Substitutions in a minibinder designed against MopA

The target was the molybdenum-pterin-binding protein MopA from Gammaproteobacteria.

Target sequence: MVDSNAQSAPSTAGQLTGNLFLQTGSSSAFAAQQIDLLRAVKLTGSISKAAKEVGISYKTAWDRIDAMNNLSAEPLVLRASGGAKGGGTQLTHLGERIIDGFQALMNEHAQFLARLGEQLHSLEDIANFVRSEQAMTSVRNQFRGQVVSLEHGAVNTEVVIDIGSVQPLVAIISRDSAEQLGLRAGKQAIAMVSESSILLSKETTLATSARNRLIGSVVRITEGAVNSDITIDLGQNKTLNAVITNTSLHELALQSNDQVAAIFKAPSVILMKAD

Starting binder sequence: SLEELIASALTEHLRQALFLLTVPLRDEDGKPLSLVAELSYRVNGRIITARAVQFEDEDGDLRVEVTAEEEEEEEEE

Backbone model:
């Protein structure tokens, strides 16, 4: 019997909403309001114009920028002396990276909400979604490997780790962290690399200051709304995932089967106990 | 339960989302800011809210704590 009841009695797809923000301790530090203000400063070059753009008073905008500057180790906004137009205000490099990073997070959050919303038809669909998400998180850029060598500096330790790929990984962690992990040659460790910390280049011999360069072939490109997930085959049954903006994907003209270098700095490698 | 499933989904989402933040933000003491995701789902007179907070504990490890609640919606209308 064909059941047409789904049209007449859907548990109507519920209203799913969400927020994403950064905070210090118990108070809000960076929510959409703060990011919108920073973006307005970038676009207008003026705190006065930015305040008008986001619908707040000049005093409120100034106070929020002061608060944001005081909550980070480096200022996010460089203020110029006022003029007739109030120009000359600019974001710092850190301020621009915060906008870009937070926008990427908001876009990924929106995509997550859309995927979750598609599964909110039954408890079984949601349970399957959760199991699928849990399975996917166990292997992205986590590599079990063996410590090959360590070199201790005054405050940092350089660790070289063989993950079974053609090239080892290099990590720089604090000396205290290396001691707490009990790292020594021969010890097992798990190396993690953030997908967003990975630069991709089609020039596989490009000289950079980054200590890590893994050569591989693009095997999958999954294009999202703003960012794309790139899966790279490193050989030896190892893969690496990188997230880049869609603009970068198109500017690089990246395609399946392209040979690429995945480049990332040693401090971007996180080490954990392997047990 | 529905709230537990949503909380689990949000937890995994935050773990994956961590790799999209290209610059860790830090306060004046050098501690990373906490990432907070909130979710509200309304269906059939029920409201499920969930909140996940990712933070650095005193040992320097990133942890995620999730809470979720269910309410009857009649209070909203």
């Amino acid at each position: 019997m064909v059941d047409s009841n789904a049209q007449s009695a859907p548990s109507t797809a519920g209203q799913l909403t969400g927020n994403l923000f950064l905070q210090t301790g118990s108070s809000s530090a960076f929510a959409a309001q703060q990011i919108d203000l920073l973006r307005a400063v970038k676009l207008t070059g003026s705190i006065s114009k930015a305040a008008k753009e986001v619908g707040i008073s000049y005093k409120t905008a100034w106070d929020r920028i002061d608060a944001m500057n005081n909550l980070s180790a480096e200022p996010l906004v460089l203020r110029a002396s006022g003029g007739a137009k109030g120009g000359g205000t600019q974001l710092t490099h850190l301020g621009e990276r915060i906008i870009d990073g937070f926008q990427a997070l908001m876009n990924e959050h929106a995509q997550f909400l859309a995927r979750l919303g598609e599964q909110l038809h039954s408890l079984e669909d949601i349970a399957n979604f959760v199991r699928s998400e849990q399975a996917m998180t166990s292997v992205r850029n986590q590599f079990r490997g063996q410590v090959v060598s360590l070199e201790h500096g005054a405050v940092n330790t350089e660790v070289v780790i063989d993950i079974g790929s053609v090239q080892p990984l290099v990590a720089i962690i604090s000396r205290d962290s290396a001691e707490q992990l009990g790292l020594r040659a021969g010890k097992q460790a798990i190396a993690m690399v953030s997908e967003s910390s990975i630069l991709l280049s089609k020039e596989t011999t490009l000289a950079t200051s980054a200590r890590n360069r893994l050569i591989g072939s693009v095997v999958r490109i999954t294009e999202g709304a703003v960012n794309s997930d790139i899966t790279i085959d490193l050989g030896q049954n190892k893969t690496l995932n990188a997230v880049i903006t869609n603009t970068s994907l198109h500017e690089l003209a990246l395609q399946s089967n392209d040979q690429v270098a995945a480049i990332f700095k040693a401090p971007s490698v996180i080490l954990m106990k392997a047990d | 339960s529905l709230e537990e499933l949503i909380a689990s989904a949000l937890t995994e989402h935050l773990r994956q989302a961590l790799f999209l933040l290209t610059v860790p933000l830090r306060d004046e003491d050098g501690k990373p800011l906490s990432l907070v995701a909130e979710l509200s789902y309304r269906v059939n007179g029920r409201i499920i809210t969930a909140r996940a907070v990712q933070f650095e504990d005193e040992d320097g490890d990133l942890r995620v704590e999730v809470t979720a609640e269910e309410e009857e919606e009649e209070e909203e209308e």

None of these binders was made or assayed; all structures and binding effects are computed predictions.

Round 1. L2P and F19Y together were predicted to destabilize the complex. Binder L2, in the first helix, had packed against target L123, while F19, in the second, had no consistent partner. The variant could not be placed confidently on the target, leaving the role of each substitution unresolved.

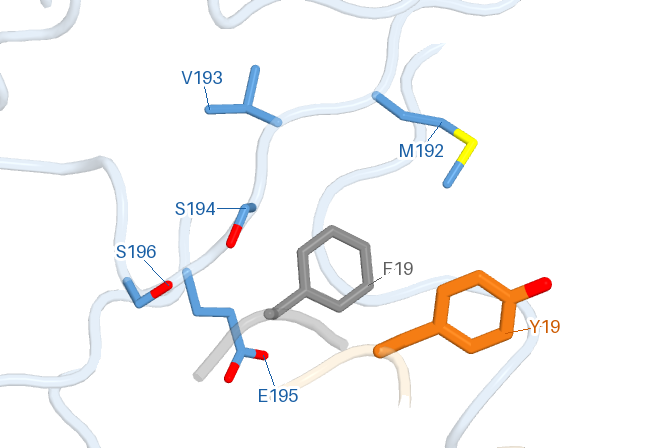
F19Y, with the variant overlaid on the earlier pose near target M192 to S196; the old side chain is gray, the new one orange and target residues blue. Each close-up shows one of several predicted models, with close polar atoms joined by dashes; the text goes by what most predictions agree on, which may be fewer bonds.

Round 2. With S34A, predicted binding was weaker. This position in the binder's first strand kept its backbone hydrogen bond to target Q23, but the pose shifted, separating binder A9 from target F112 and binder L39 from target L16. Alanine favors strands less than serine does, which may have contributed.

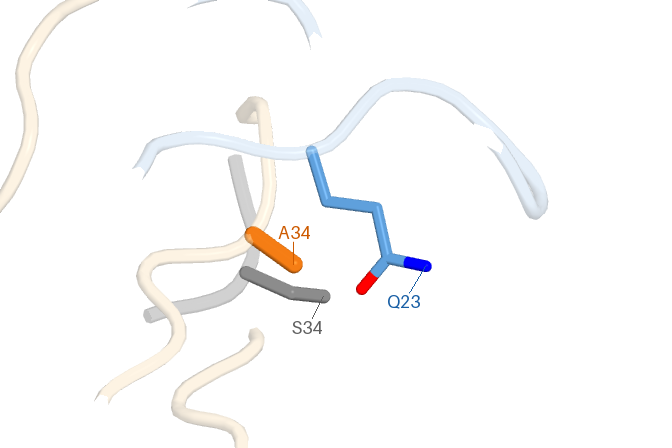
S34A beside target Q23, with the old binder overlaid on the new pose.

Round 3. L2E underperformed the incumbent in silico. Where leucine had packed on target L123, glutamate only grazed L123 and I126, and the binder moved, again parting its A9 from target F112. A charged group was probably a poor match for these aliphatic side chains.

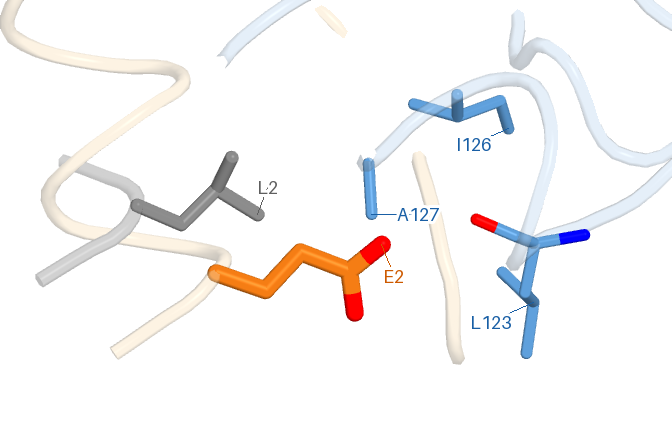
L2E near target L123, I126 and A127, with the old binder overlaid on the new pose.

Round 4. Combining L20H and L33D was expected to reduce affinity sharply. Binder L20, in the second helix, had rested on target L105 and E108, and the loop residue L33 on target L22, Q23, T24 and F30. No reliable pose emerged. Making these hydrophobic contacts polar was a plausible cause, although neither substitution was examined alone.

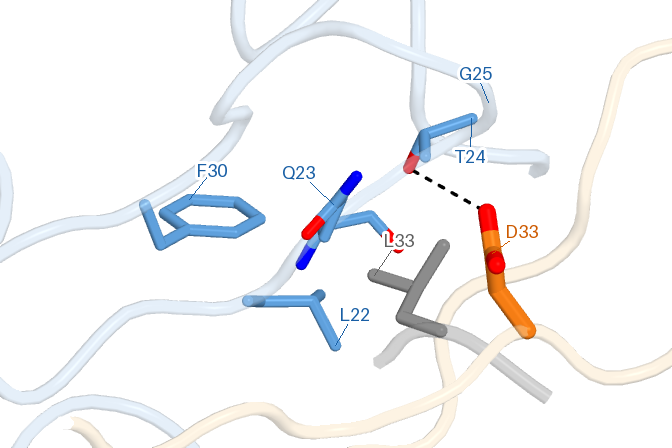
L33D beside target L22 to G25 and F30.

Round 5. S40M with R42K was predicted to stabilize the complex, and the variant became the incumbent. Both positions in the binder's first strand retained their backbone hydrogen bonds, to target T17 and Q15 respectively. Elsewhere, binder L5 exchanged target V130 for L123. These contacts neither explained the gain nor singled out one substitution.

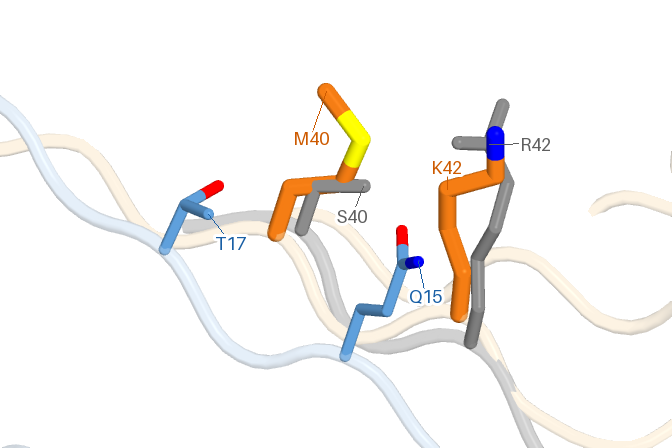
S40M and R42K opposite target T17 and Q15, with the old binder overlaid on the new pose.

Round 6. H13F outperformed the incumbent in silico and was carried forward. Histidine, in the binder's first helix, had packed on target F112; phenylalanine kept that contact and also engaged target L20, E108 and H109. The nonpolar ring probably filled this partly hydrophobic site between strand and helix more completely.

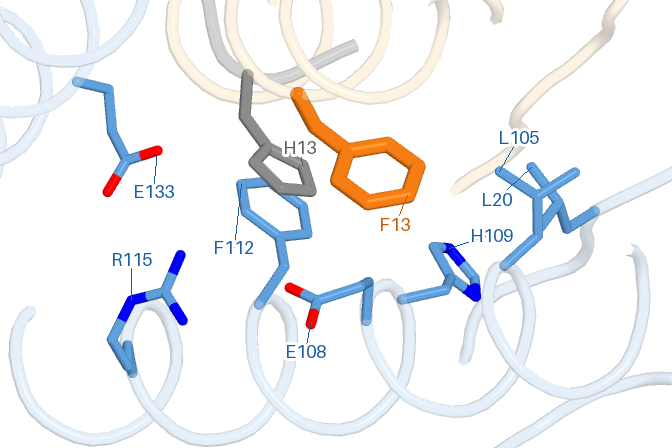
H13F among target residues including L20, E108, H109 and F112.

Round 7. S34T left predicted binding essentially unchanged and was not retained. The backbone hydrogen bond to target Q23 persisted, although binder V43 lost its contact with target A13. Threonine suits a strand, and its extra methyl group was apparently tolerated without benefit.

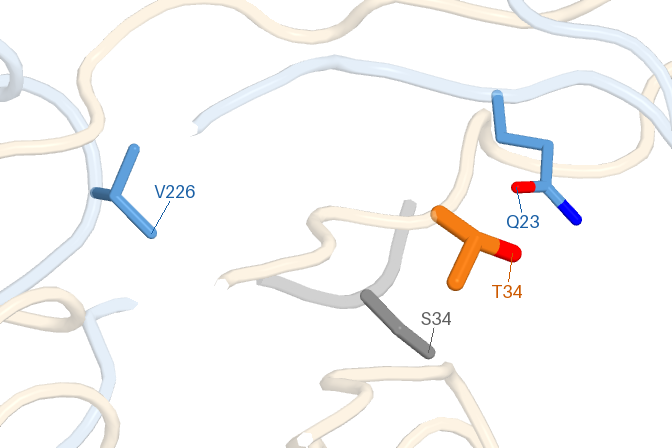
S34T with target Q23 and V226.

Round 8. Predicted binding was much weaker with A9Y. Alanine, in the binder's first helix, had nestled against target F112, L116 and F129; tyrosine reached F112 and L116 only. Binder L5, S8 and E12 also lost target I126, V130 and E133, respectively, suggesting that the bulky ring wedged the helix away.

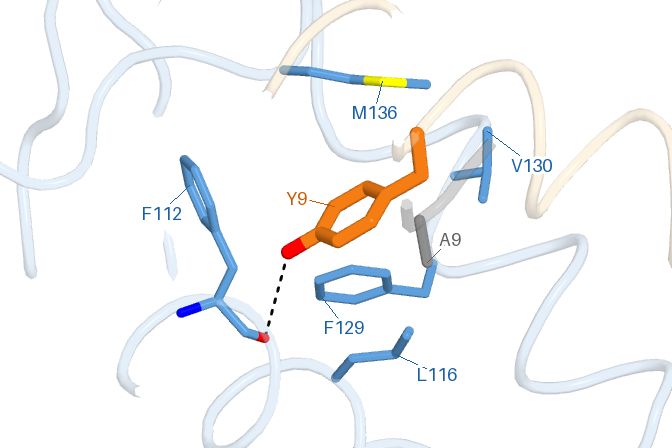
A9Y among target F112, L116, F129, V130 and M136.

Round 9. L39V was expected to enhance affinity and gave the next incumbent. Leucine, in the binder's first strand, had packed on target L16, whereas valine only brushed L16 to G18, F112, L113 and L116. The pose shifted: binder F19 settled onto target L22 and G101, L5 moved from target I126 and A127 to Q119, and L2 left target L123. The smaller, strand-favoring residue may have helped by letting the binder reseat.

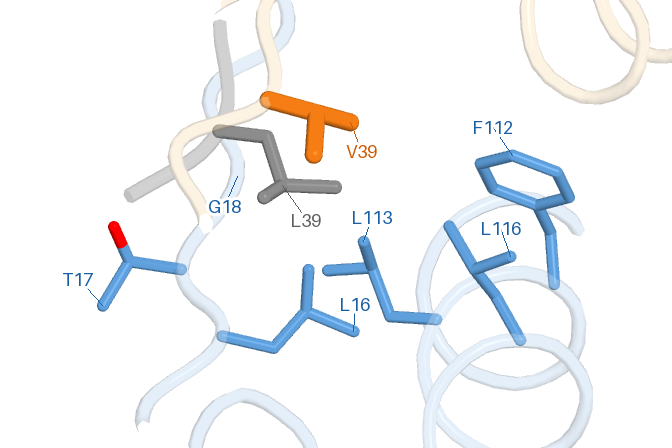
L39V near target L16 to G18, F112, L113 and L116.

Round 10. The pair F19I and A37Q was predicted to destabilize the complex. Binder F19 had by then lain against target L22, G101, F102 and L105, but isoleucine found no stable partner. In the binder's strand, Q37 packed on target L20 and hydrogen-bonded to H109, improving on alanine's marginal contacts. Binder T22 and D27, however, lost hydrogen bonds to target R97 and T24. The missing aromatic packing may have outweighed the gains, though the substitutions were not separated.

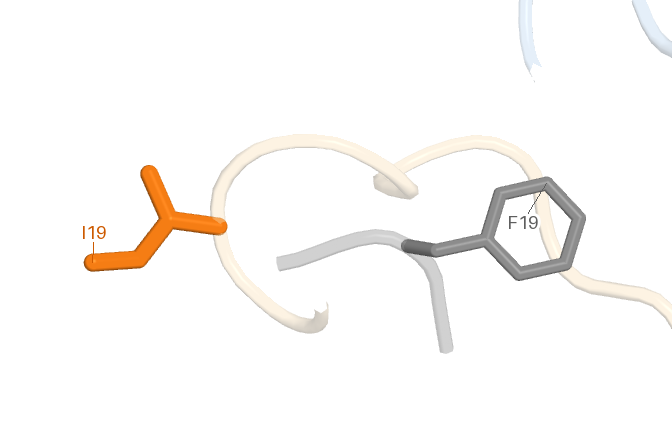
F19I, with the old binder overlaid on the new pose and no target residue close enough to draw.

Round 11. F13Y underperformed the incumbent in silico by a wide margin. Tyrosine hydrogen-bonded to target H109 and still packed on H109 and F112, but gave up E108. The pose changed, and binder A9 and L10 both lost target F112. Accommodating the hydroxyl seemingly displaced the helix at a cost the hydrogen bond could not repay.

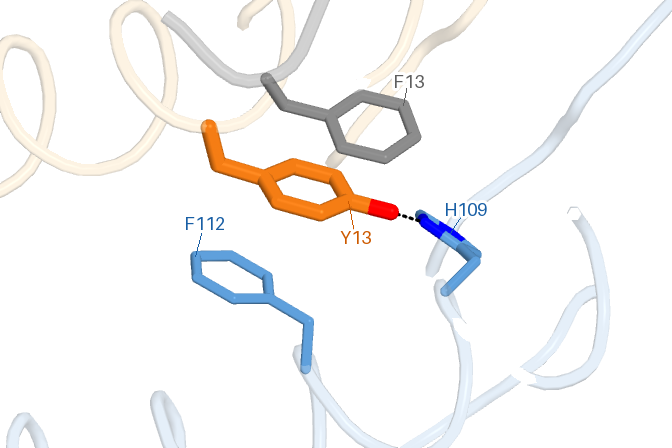
F13Y beside target H109 and F112, with the old binder overlaid on the new pose.

Round 12. Together, V36A and V39S were expected to reduce affinity greatly. Binder A36 kept its backbone hydrogen bond and packing with target F21 but no longer packed on Q23. Binder S39 lost valine's light contacts with target F112, L113 and L116, and the pose shifted. Either substitution could have been responsible, since each removed nonpolar surface and a strand-favoring branched side chain.

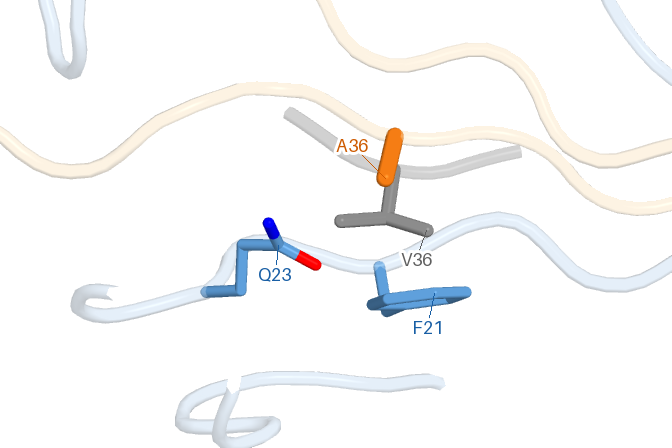
V36A beside target F21 and Q23, with the old binder overlaid on the new pose.

Round 13. For F13H with V39A, predicted binding was far weaker. Binder H13 preserved packing on target E108, H109 and F112 and hydrogen-bonded to H109, while A39 fell short of target F112 and L116. As the binder moved, its I6 lost target L120 and its F19 lost target L22. Round 6 had already favored phenylalanine over histidine, but the share due to V39A remained unknown.

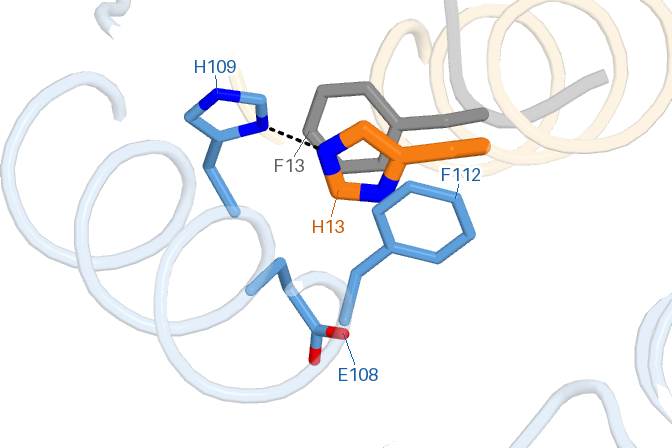
F13H beside target E108, H109 and F112, with the old binder overlaid on the new pose.

Round 14. I6Y plus E28Y was predicted to destabilize the complex severely. In the binder's first helix, Y6 packed on target L116 instead of L120. In its loop, E28 had packed on target N70, whereas Y28 merely skimmed N69 to A73. The altered pose pulled binder F19 off target L22, G101 and F102. Added bulk at either site may have forced the move.

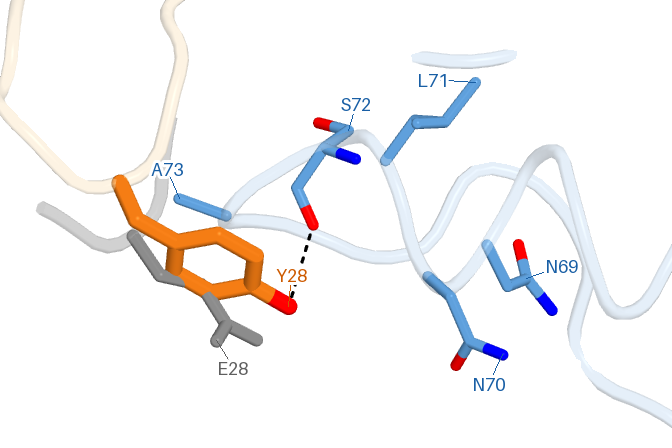
E28Y near target N69 to A73, with the old binder overlaid on the new pose.

Round 15. S34I performed about as well as the incumbent in silico and was not adopted. The backbone hydrogen bond to target Q23 held, although binder L5 lost target Q119 and D27 lost its hydrogen bond to target T24. With serine, threonine and isoleucine comparable and alanine less favorable, strand preference seemed to matter more here than polarity.

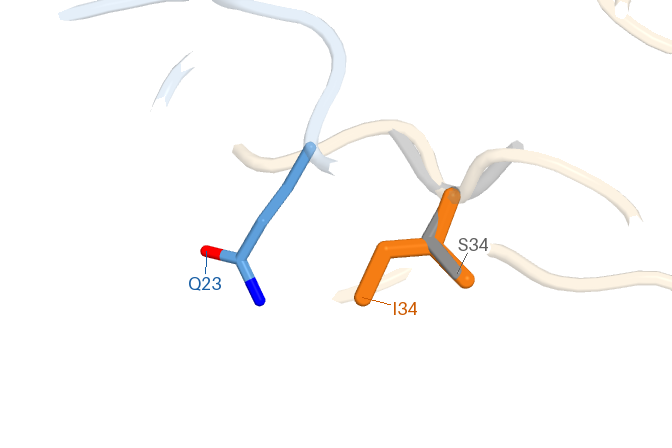
S34I beside target Q23.

Round 16. A9L was expected to reduce affinity substantially. Alanine had packed on target F112, but leucine met L123 instead in a shifted pose. Binder L5, L10 and F13 lost target Q119, F112 and E108, respectively. As with tyrosine, the larger side chain apparently could not fit where the helix approached the target closely.

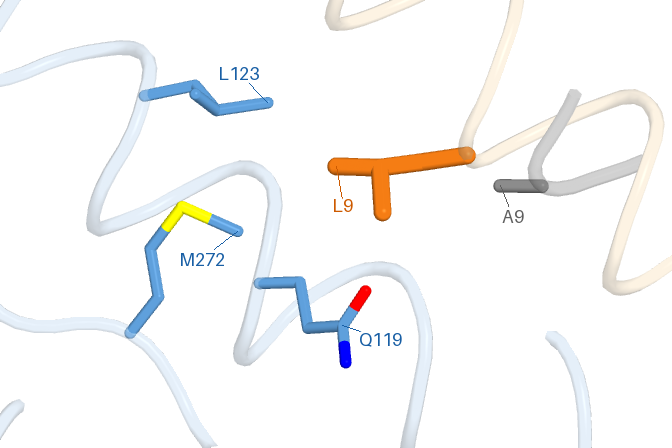
A9L near target Q119, L123 and M272, with the old binder overlaid on the new pose.

The best design overall was the incumbent from round 9, carrying H13F, L39V, S40M and R42K. Its interface was modelled confidently, and its predicted binding was far stronger than that of the starting binder.

Final binder sequence: SLEELIASALTEFLRQALFLLTVPLRDEDGKPLSLVAEVMYKVNGRIITARAVQFEDEDGDLRVEVTAEEEEEEEEE

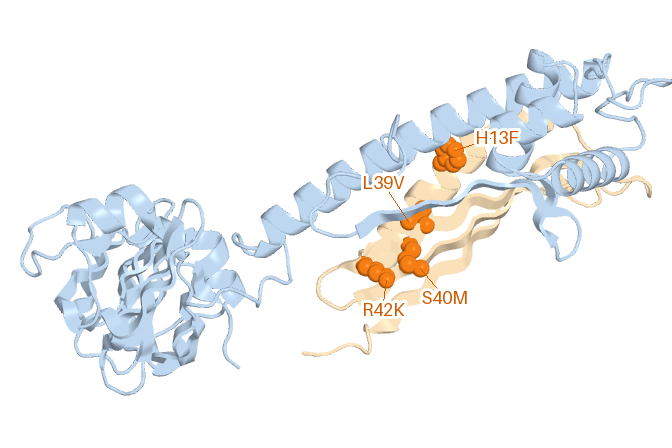
The final complex, with the target pale blue, the binder pale orange and the side chains of H13F, L39V, S40M and R42K as orange spheres.

The predictions favored a binder that paired a strand with the target's own and laid nonpolar side chains along the adjoining helical surface. Binder positions 34, 36, 38, 40 and 42 supplied backbone hydrogen bonds to target Q23, F21, N19, T17 and Q15. Serine, threonine or isoleucine served at 34, and valine was preferred to leucine at 39. Binder L35, V36 and Y41 added packing on target L20, F21 and L16, among others. On the helical side, the favored arrangement was a small alanine at binder position 9 and phenylalanine at 13, both against target F112, with F19 on target L22, G101, F102 and L105, although the evidence for F19 came from paired substitutions.

The predictions argued against bulk at binder position 9, polar rings at 13, alanine at 34 and, in the starting pose, glutamate at 2. Making 20 and 33 polar, shrinking both 36 and 39, and placing tyrosines at 6 and 28 were disfavored as pairs. New hydrogen bonds to target H109 did not improve predicted binding in variants that also lost packing.